Biochemist: The target is a DUF2867 domain-containing protein from Pseudomonadota: MSLGQVQAAAVSLPDDSRLRNVFSTTDLVDAFALELPEGASCDAGVLARFVFERLPPWMLKLMRLRDALVGVFGLKTVKRLDDELARGQHPRIAVFKVYEESGREVVFGENDKHLDVRFSVLCGEDRTSRGGRRLVLATAVQCHNRLGRFYLACIAPFHRLIVRSCLASAARRGWPRAQPLESASAA

The starting minibinder is: MISPEEAIRELKKKAEETGDPYPYYQFLSAYYRAKRAGMSEPELYRLAERLYRRAVRYYEELRRQ

Computed backbone of the complex, before any changes:
Amino acid sequence: MSLGQVQAAAVSLPDDSRLRNVFSTTDLVDAFALELPEGASCDAGVLARFVFERLPPWMLKLMRLRDALVGVFGLKTVKRLDDELARGQHPRIAVFKVYEESGREVVFGENDKHLDVRFSVLCGEDRTSRGGRRLVLATAVQCHNRLGRFYLACIAPFHRLIVRSCLASAARRGWPRAQPLESASAA
Amino acid sequence: MISPEEAIRELKKKAEETGDPYPYYQFLSAYYRAKRAGMSEPELYRLAERLYRRAVRYYEELRRQ
């Protein structure tokens, strides 16, 4: 089967997303959605962990390139960030700090000298798909200086491919199934 | 009574052994959601134990099948 088996579609950032209020200004905002199959979990934290804790190898290479650039300019590396999160005992998804987490949406990301990034995973009903549910993965970036804007400009052409590939990879592995008591325990 | 830290370690191990990470992710999502919301330490320990028992029951059911 080709890569067209399941593909995320570009959408507007949902009006009810908490991502709308994370930054006073943004240098990038986008969102991608896909329909969740019947029986899949709609717990935002579960879905986000499923997508981001199984990143494709090329994404890991991009993170290592980021670390090299960050280290040259005296910014936090991934290892240093992990150490800080472990000491603070902050909740996280992969190396990213969780800023907000509800059953329907989780906002996570990192702050850096050159730019801040936030991701949002939101799960809700999709009225256009016969009452099915959809996952929306959104990204917002606020740059603090010219180097941050340059870095963002360099990766922006690949951003859609990166996000779509992460979502496609998750879909190919099979989304986590909802357990019978998931909705009752989440209350 | 198991601590939240030990529960996380045990459930991660069970997820790796069975190849089914869902109960582990469900624990993490619910536990950290409560912690972020400011749930007290005693309540967090009780929640973690409840979530842990549910996840372990799921993994044990998988082994029986």

Every structure we discuss, and every gain or loss in binding, is a computational estimate rather than a measurement.

Would the binder mutation R33A disrupt binding?

Structural biologist: Yes, predicted binding drops sharply. R33, on binder helix 2, forms a salt bridge with target D43 and rests against E101, S102 and G103. Alanine has neither the charge nor the reach for this, and no reliable complex emerges. The starting design remains the reference, our best so far.

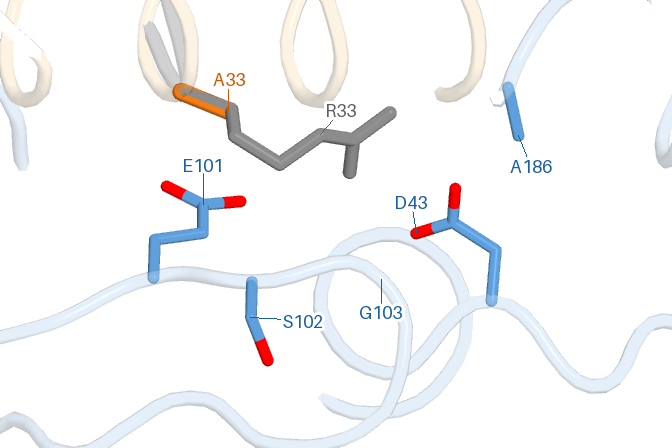
R33A overlaid on the reference near target D43 and E101 to G103, with the old side chain gray, the new one orange and target residues blue. Each close-up shows one of several predicted models, with close polar atoms joined by dashes; the text counts only contacts that most of the models share.

Biochemist: How would Q26Y change the interaction?

Structural biologist: It would strengthen it greatly, by prediction. Q26, on helix 2, only grazes the target. Tyrosine lies against target D43, V46, L181, E182 and S185 and hydrogen-bonds to S185, so its ring seems to fill underused space. Binder Y22 also gains contact with target L181, and binder R36 a hydrogen bond to the target's V98 backbone. This becomes the reference.

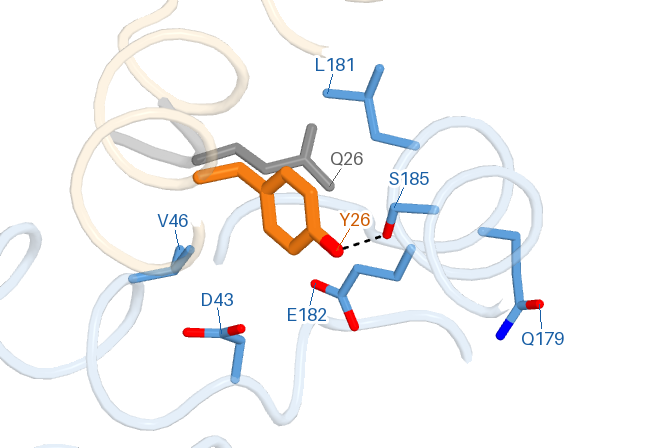
Q26Y among target D43, V46, L181, E182 and S185.

Biochemist: Should P23F, Y25F and Y32L go into affinity maturation together?

Structural biologist: No, they seem to undermine binding badly, leaving no dependable placement in the model. On helix 2, P23 touches target L181, Y25 lies across V46, R49, F50 and E53, and Y32 meets P91. Added bulk, a missing hydroxyl or a lost ring could each be responsible.

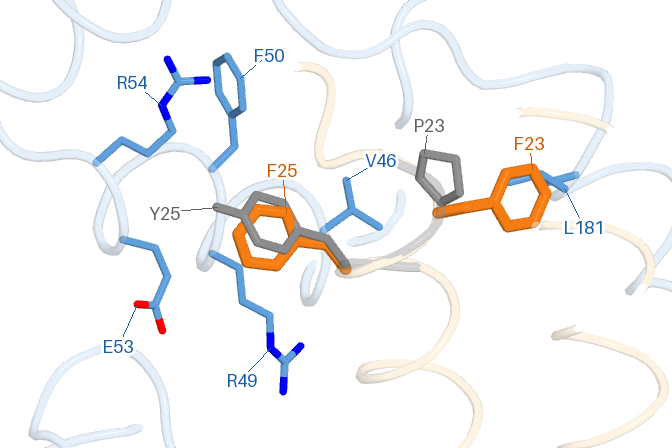
Y25F and P23F overlaid on the reference near target V46, R49, F50, E53 and L181.

Biochemist: Do R36M and Y58W undermine what the reference does well?

Structural biologist: Yes, predicted binding is far weaker, with no convincing complex. R36, on helix 2, hydrogen-bonds to the backbone of target V98 and Y99, which methionine's side chain cannot do. On helix 3, tryptophan might crowd the spot where Y58 meets target L181. Their effects can't be separated.

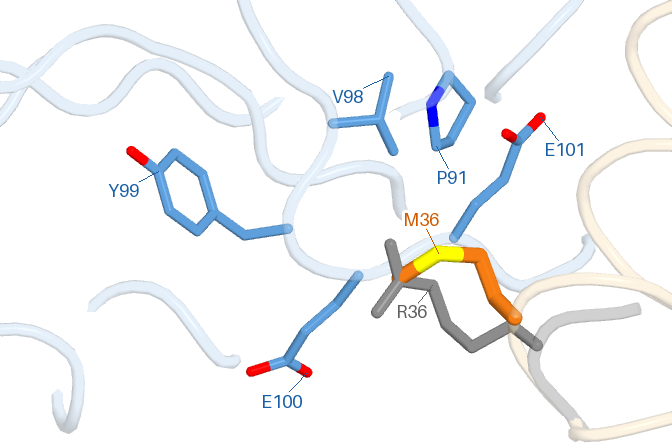
R36M beside target P91 and V98 to E101.

Biochemist: If R33P and R54K were the only differences from the reference, would binding stay the same?

Structural biologist: No, it is expected to fall steeply, and the binder's placement becomes uncertain. Proline removes the salt bridge to target D43 and may distort helix 2. That looks more serious than lysine replacing R54, which touches target A184 from helix 3, though this is an inference.

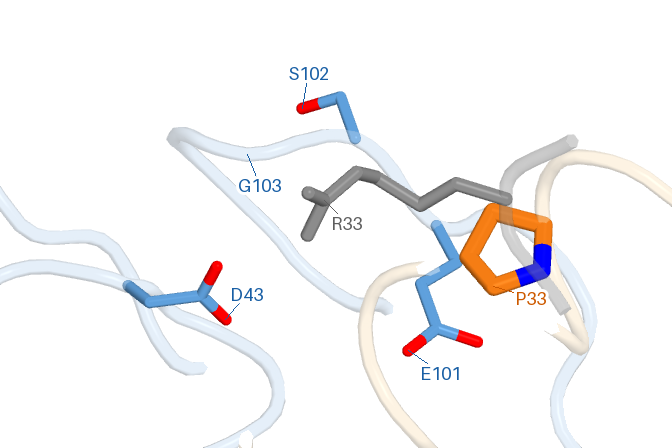
R33P overlaid on the reference near target D43 and E101 to G103.

Biochemist: Would Y22F with R33Q disrupt binding?

Structural biologist: Yes, severely in the prediction, which finds no trustworthy arrangement. Y22, on helix 2, nestles against target V46 and the stretch from P176 to E182, hydrogen-bonding to E182 and the A178 backbone. Phenylalanine lacks its hydroxyl, and glutamine at 33 lacks the charge to pair with target D43. Either loss could matter.

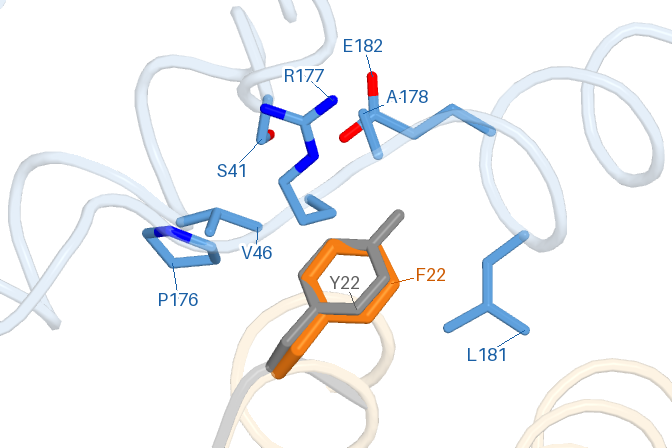
Y22F overlaid on the reference among target V46, P176 to A178, L181 and E182.

Biochemist: What would P21M and L51H do to the interaction?

Structural biologist: They would weaken it, according to the model. P21, on helix 2, brushes target R54, whereas methionine makes no lasting contact. Position 51, on helix 3, has none before or after. The contacts explain little; the binder's own fold may suffer.

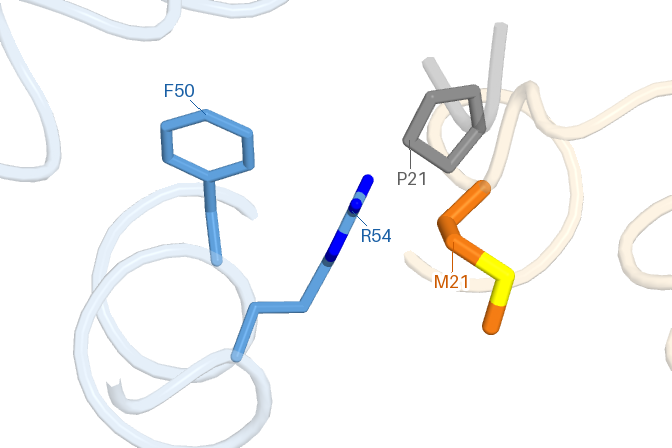
P21M near target F50 and R54.

Biochemist: Should R33A go into maturation now that Y26 is present?

Structural biologist: No, predicted binding again falls heavily, without a credible complex. Binder Y26 apparently cannot compensate for losing the salt bridge to target D43 and the packing along E101 to G103.

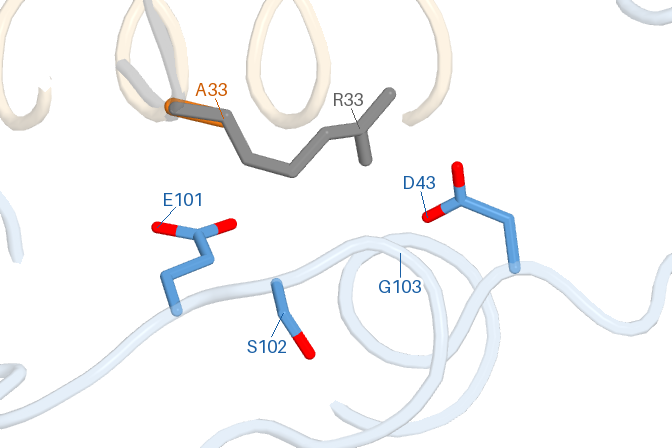
R33A overlaid on the reference beside target D43 and E101 to G103.

Biochemist: Do R33S and A55M undercut the reference?

Structural biologist: Yes, computed binding is much poorer, and the docking is unresolved. Serine is too short and uncharged to replace arginine against target D43. Methionine adds bulk on helix 3, where A55 skims target L181, but losing R33 could suffice, judging from R33A.

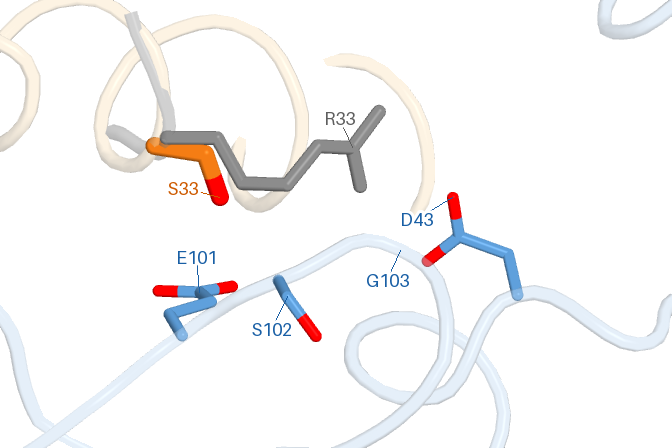
R33S overlaid on the reference near target D43 and E101 to G103.

Biochemist: With Y26V as the only difference, would binding hold steady?

Structural biologist: No, the prediction is a large decrease. Valine keeps only the contact with target L181, giving up D43, V46, E182 and S185, hydrogen bond included. Binder Y22 also loses its hydrogen bond to target E182. A small hydrophobic group apparently cannot span this site as tyrosine does.

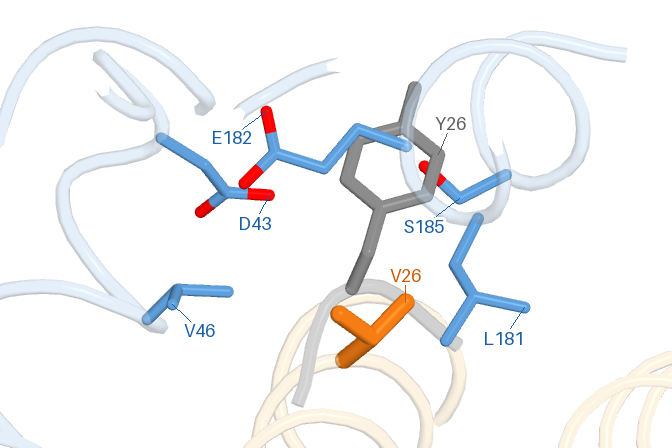
Y26V among target D43, V46, L181, E182 and S185.

Biochemist: Would R33V, A55Y and Y58W disrupt binding?

Structural biologist: Yes, the model suggests a major loss and cannot settle on a complex. Valine cannot pair with target D43, while both helix 3 mutations put larger side chains near target L181. Crowding may add to the damage, but it isn't isolated here.

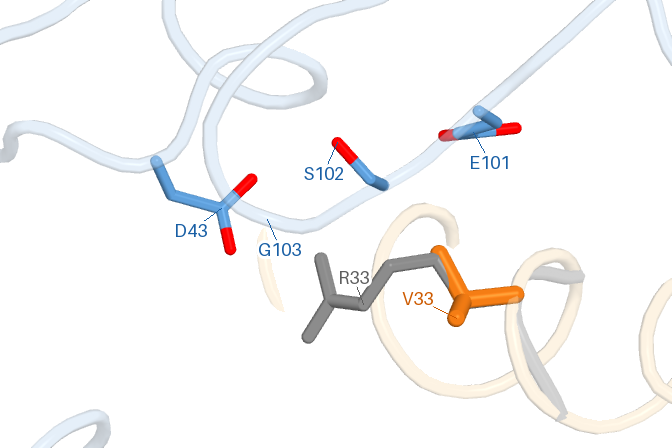
R33V overlaid on the reference near target D43 and E101 to G103.

Biochemist: How would E5R with R36F change the interaction?

Structural biologist: They are predicted to strengthen it. F36 trades arginine's backbone hydrogen bonds for broader packing against target P91 and the V98 to E101 strand, a surface that may suit a flat ring. On helix 1, R5 reaches target A86, where E5 has no stable contact. Either could contribute, and both enter the reference.

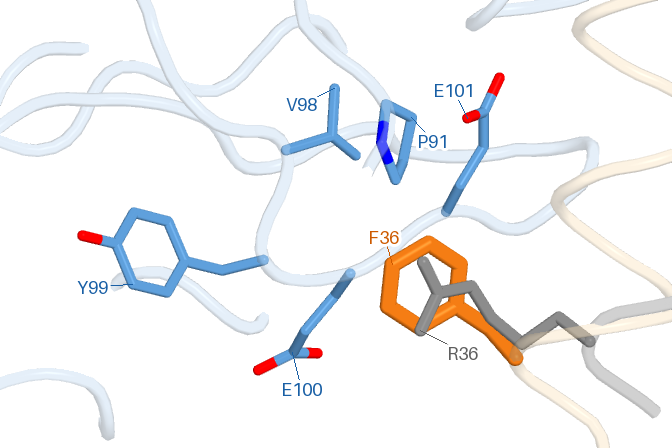
R36F against target P91 and V98 to E101.

Biochemist: Should K12M, S29R and F36I go forward into maturation?

Structural biologist: No, they appear very damaging to predicted binding, and no reliable pose remains. Methionine removes the salt bridge from K12, on helix 1, to target D82. Arginine may not fit where little S29, on helix 2, hydrogen-bonds to target D43 and sits against G45. Isoleucine gives up the ring at 36. The blame could lie with any of them.

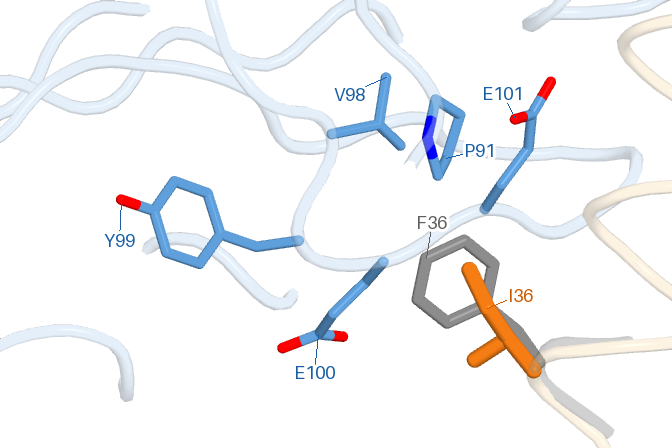
F36I overlaid on the reference near target P91 and V98 to E101.

Biochemist: Do R9Q and Y25M erode what the reference does well?

Structural biologist: Yes, expected binding is far weaker. Yet M25 still touches target V46, R49, F50 and E53, and position 9, on helix 1, stays out of steady contact. Binder R5 loses target A86, but the contacts don't readily explain so large a drop. Perhaps flexible methionine fits less snugly than tyrosine.

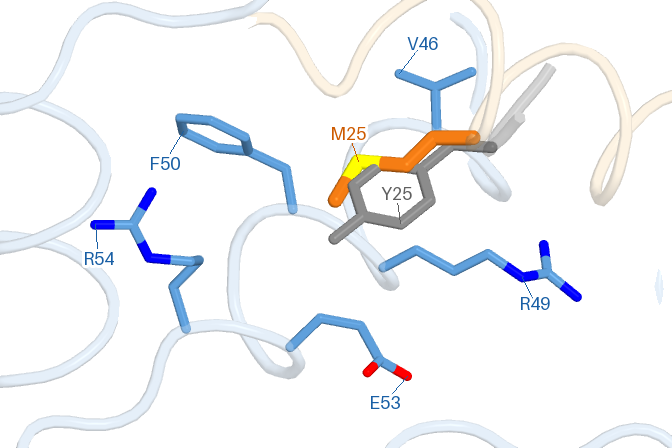
Y25M beside target V46, R49, F50 and E53.

Biochemist: If only E16R, P23A and R54A differed from the reference, would binding be unchanged?

Structural biologist: No, it is predicted to increase. Position 16, on helix 1, makes no steady contact either way. A23 loosens the contact with target L181, and A54 gives up A184 and just brushes L181. Binder R5 loses target A86, while Y26 gains a hydrogen bond to the target's E182 backbone. Smaller neighbors may let Y26 settle better, though no single mutation can be credited. All three join the reference.

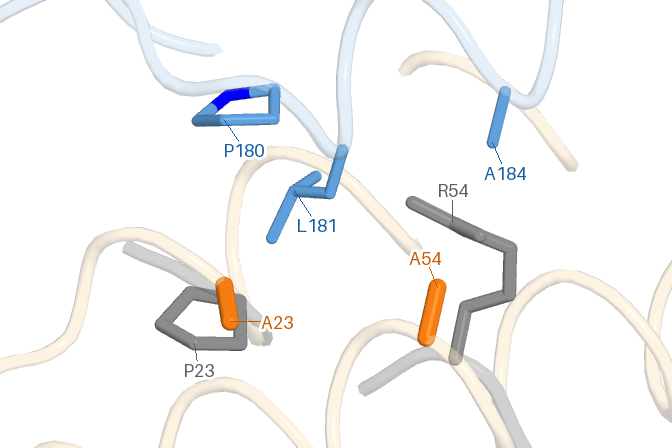
R54A and P23A near target P180, L181 and A184.

Biochemist: Would Y22K, Y25H and A30S disrupt binding?

Structural biologist: Yes, predicted binding suffers greatly. K22 loses tyrosine's hydrogen bonds and merely grazes target P176. H25 keeps target R49 and E53 but loses hydrophobic V46 and F50. S30, also on helix 2, adds only a glancing contact with target S185. Binder Y26 gains a hydrogen bond to the target's R177 backbone but loses those to E182 and S185, along with its D43 contact. The tyrosines seem to work as a cluster.

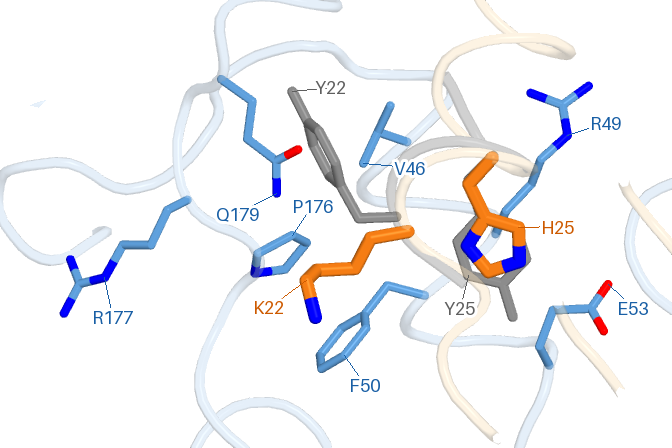
Y22K and Y25H near target V46, R49, F50, E53 and P176.

Biochemist: Which design comes out best overall?

Structural biologist: The one carrying E5R, E16R, P23A, Q26Y, R36F and R54A. It has a confidently modelled interface and is predicted to bind far better than the start: MISPREAIRELKKKARETGDPYAYYYFLSAYYRAKFAGMSEPELYRLAERLYRAAVRYYEELRRQ

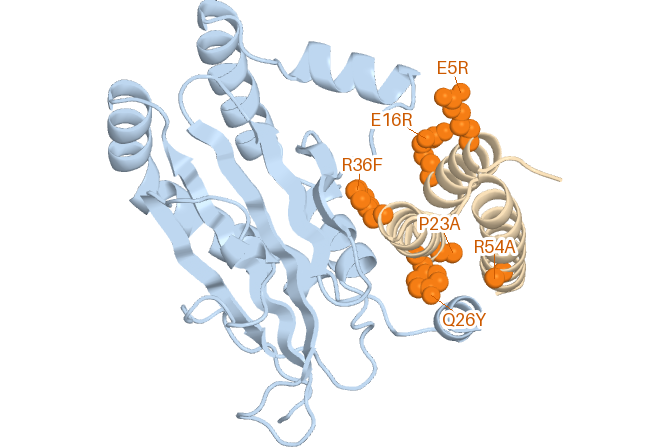
The whole final complex, with the target pale blue, the binder pale orange and side chains that differ from the start as orange spheres.

Biochemist: So what does this target want from a binder?

Structural biologist: The predictions favor an aromatic face on helix 2, with a positive charge at 33. The clearest evidence supports arginine there, paired with target D43, and tyrosine at 26, spanning target V46 and L181 to S185.

From combined mutations, they also favor Y22 hydrogen-bonding to target E182, Y25 covering V46 and F50, and F36 against the V98 to E101 strand. Binder S29 beside target D43, L28 on R49, Y32 on P91 and Y58 near L181 complete the interface, and alanine suits 23 and 54.

They argue against removing R33 or shrinking Y26 and, less certainly, against replacing the other aromatic residues or adding bulk at 23, 29, 55 and 58.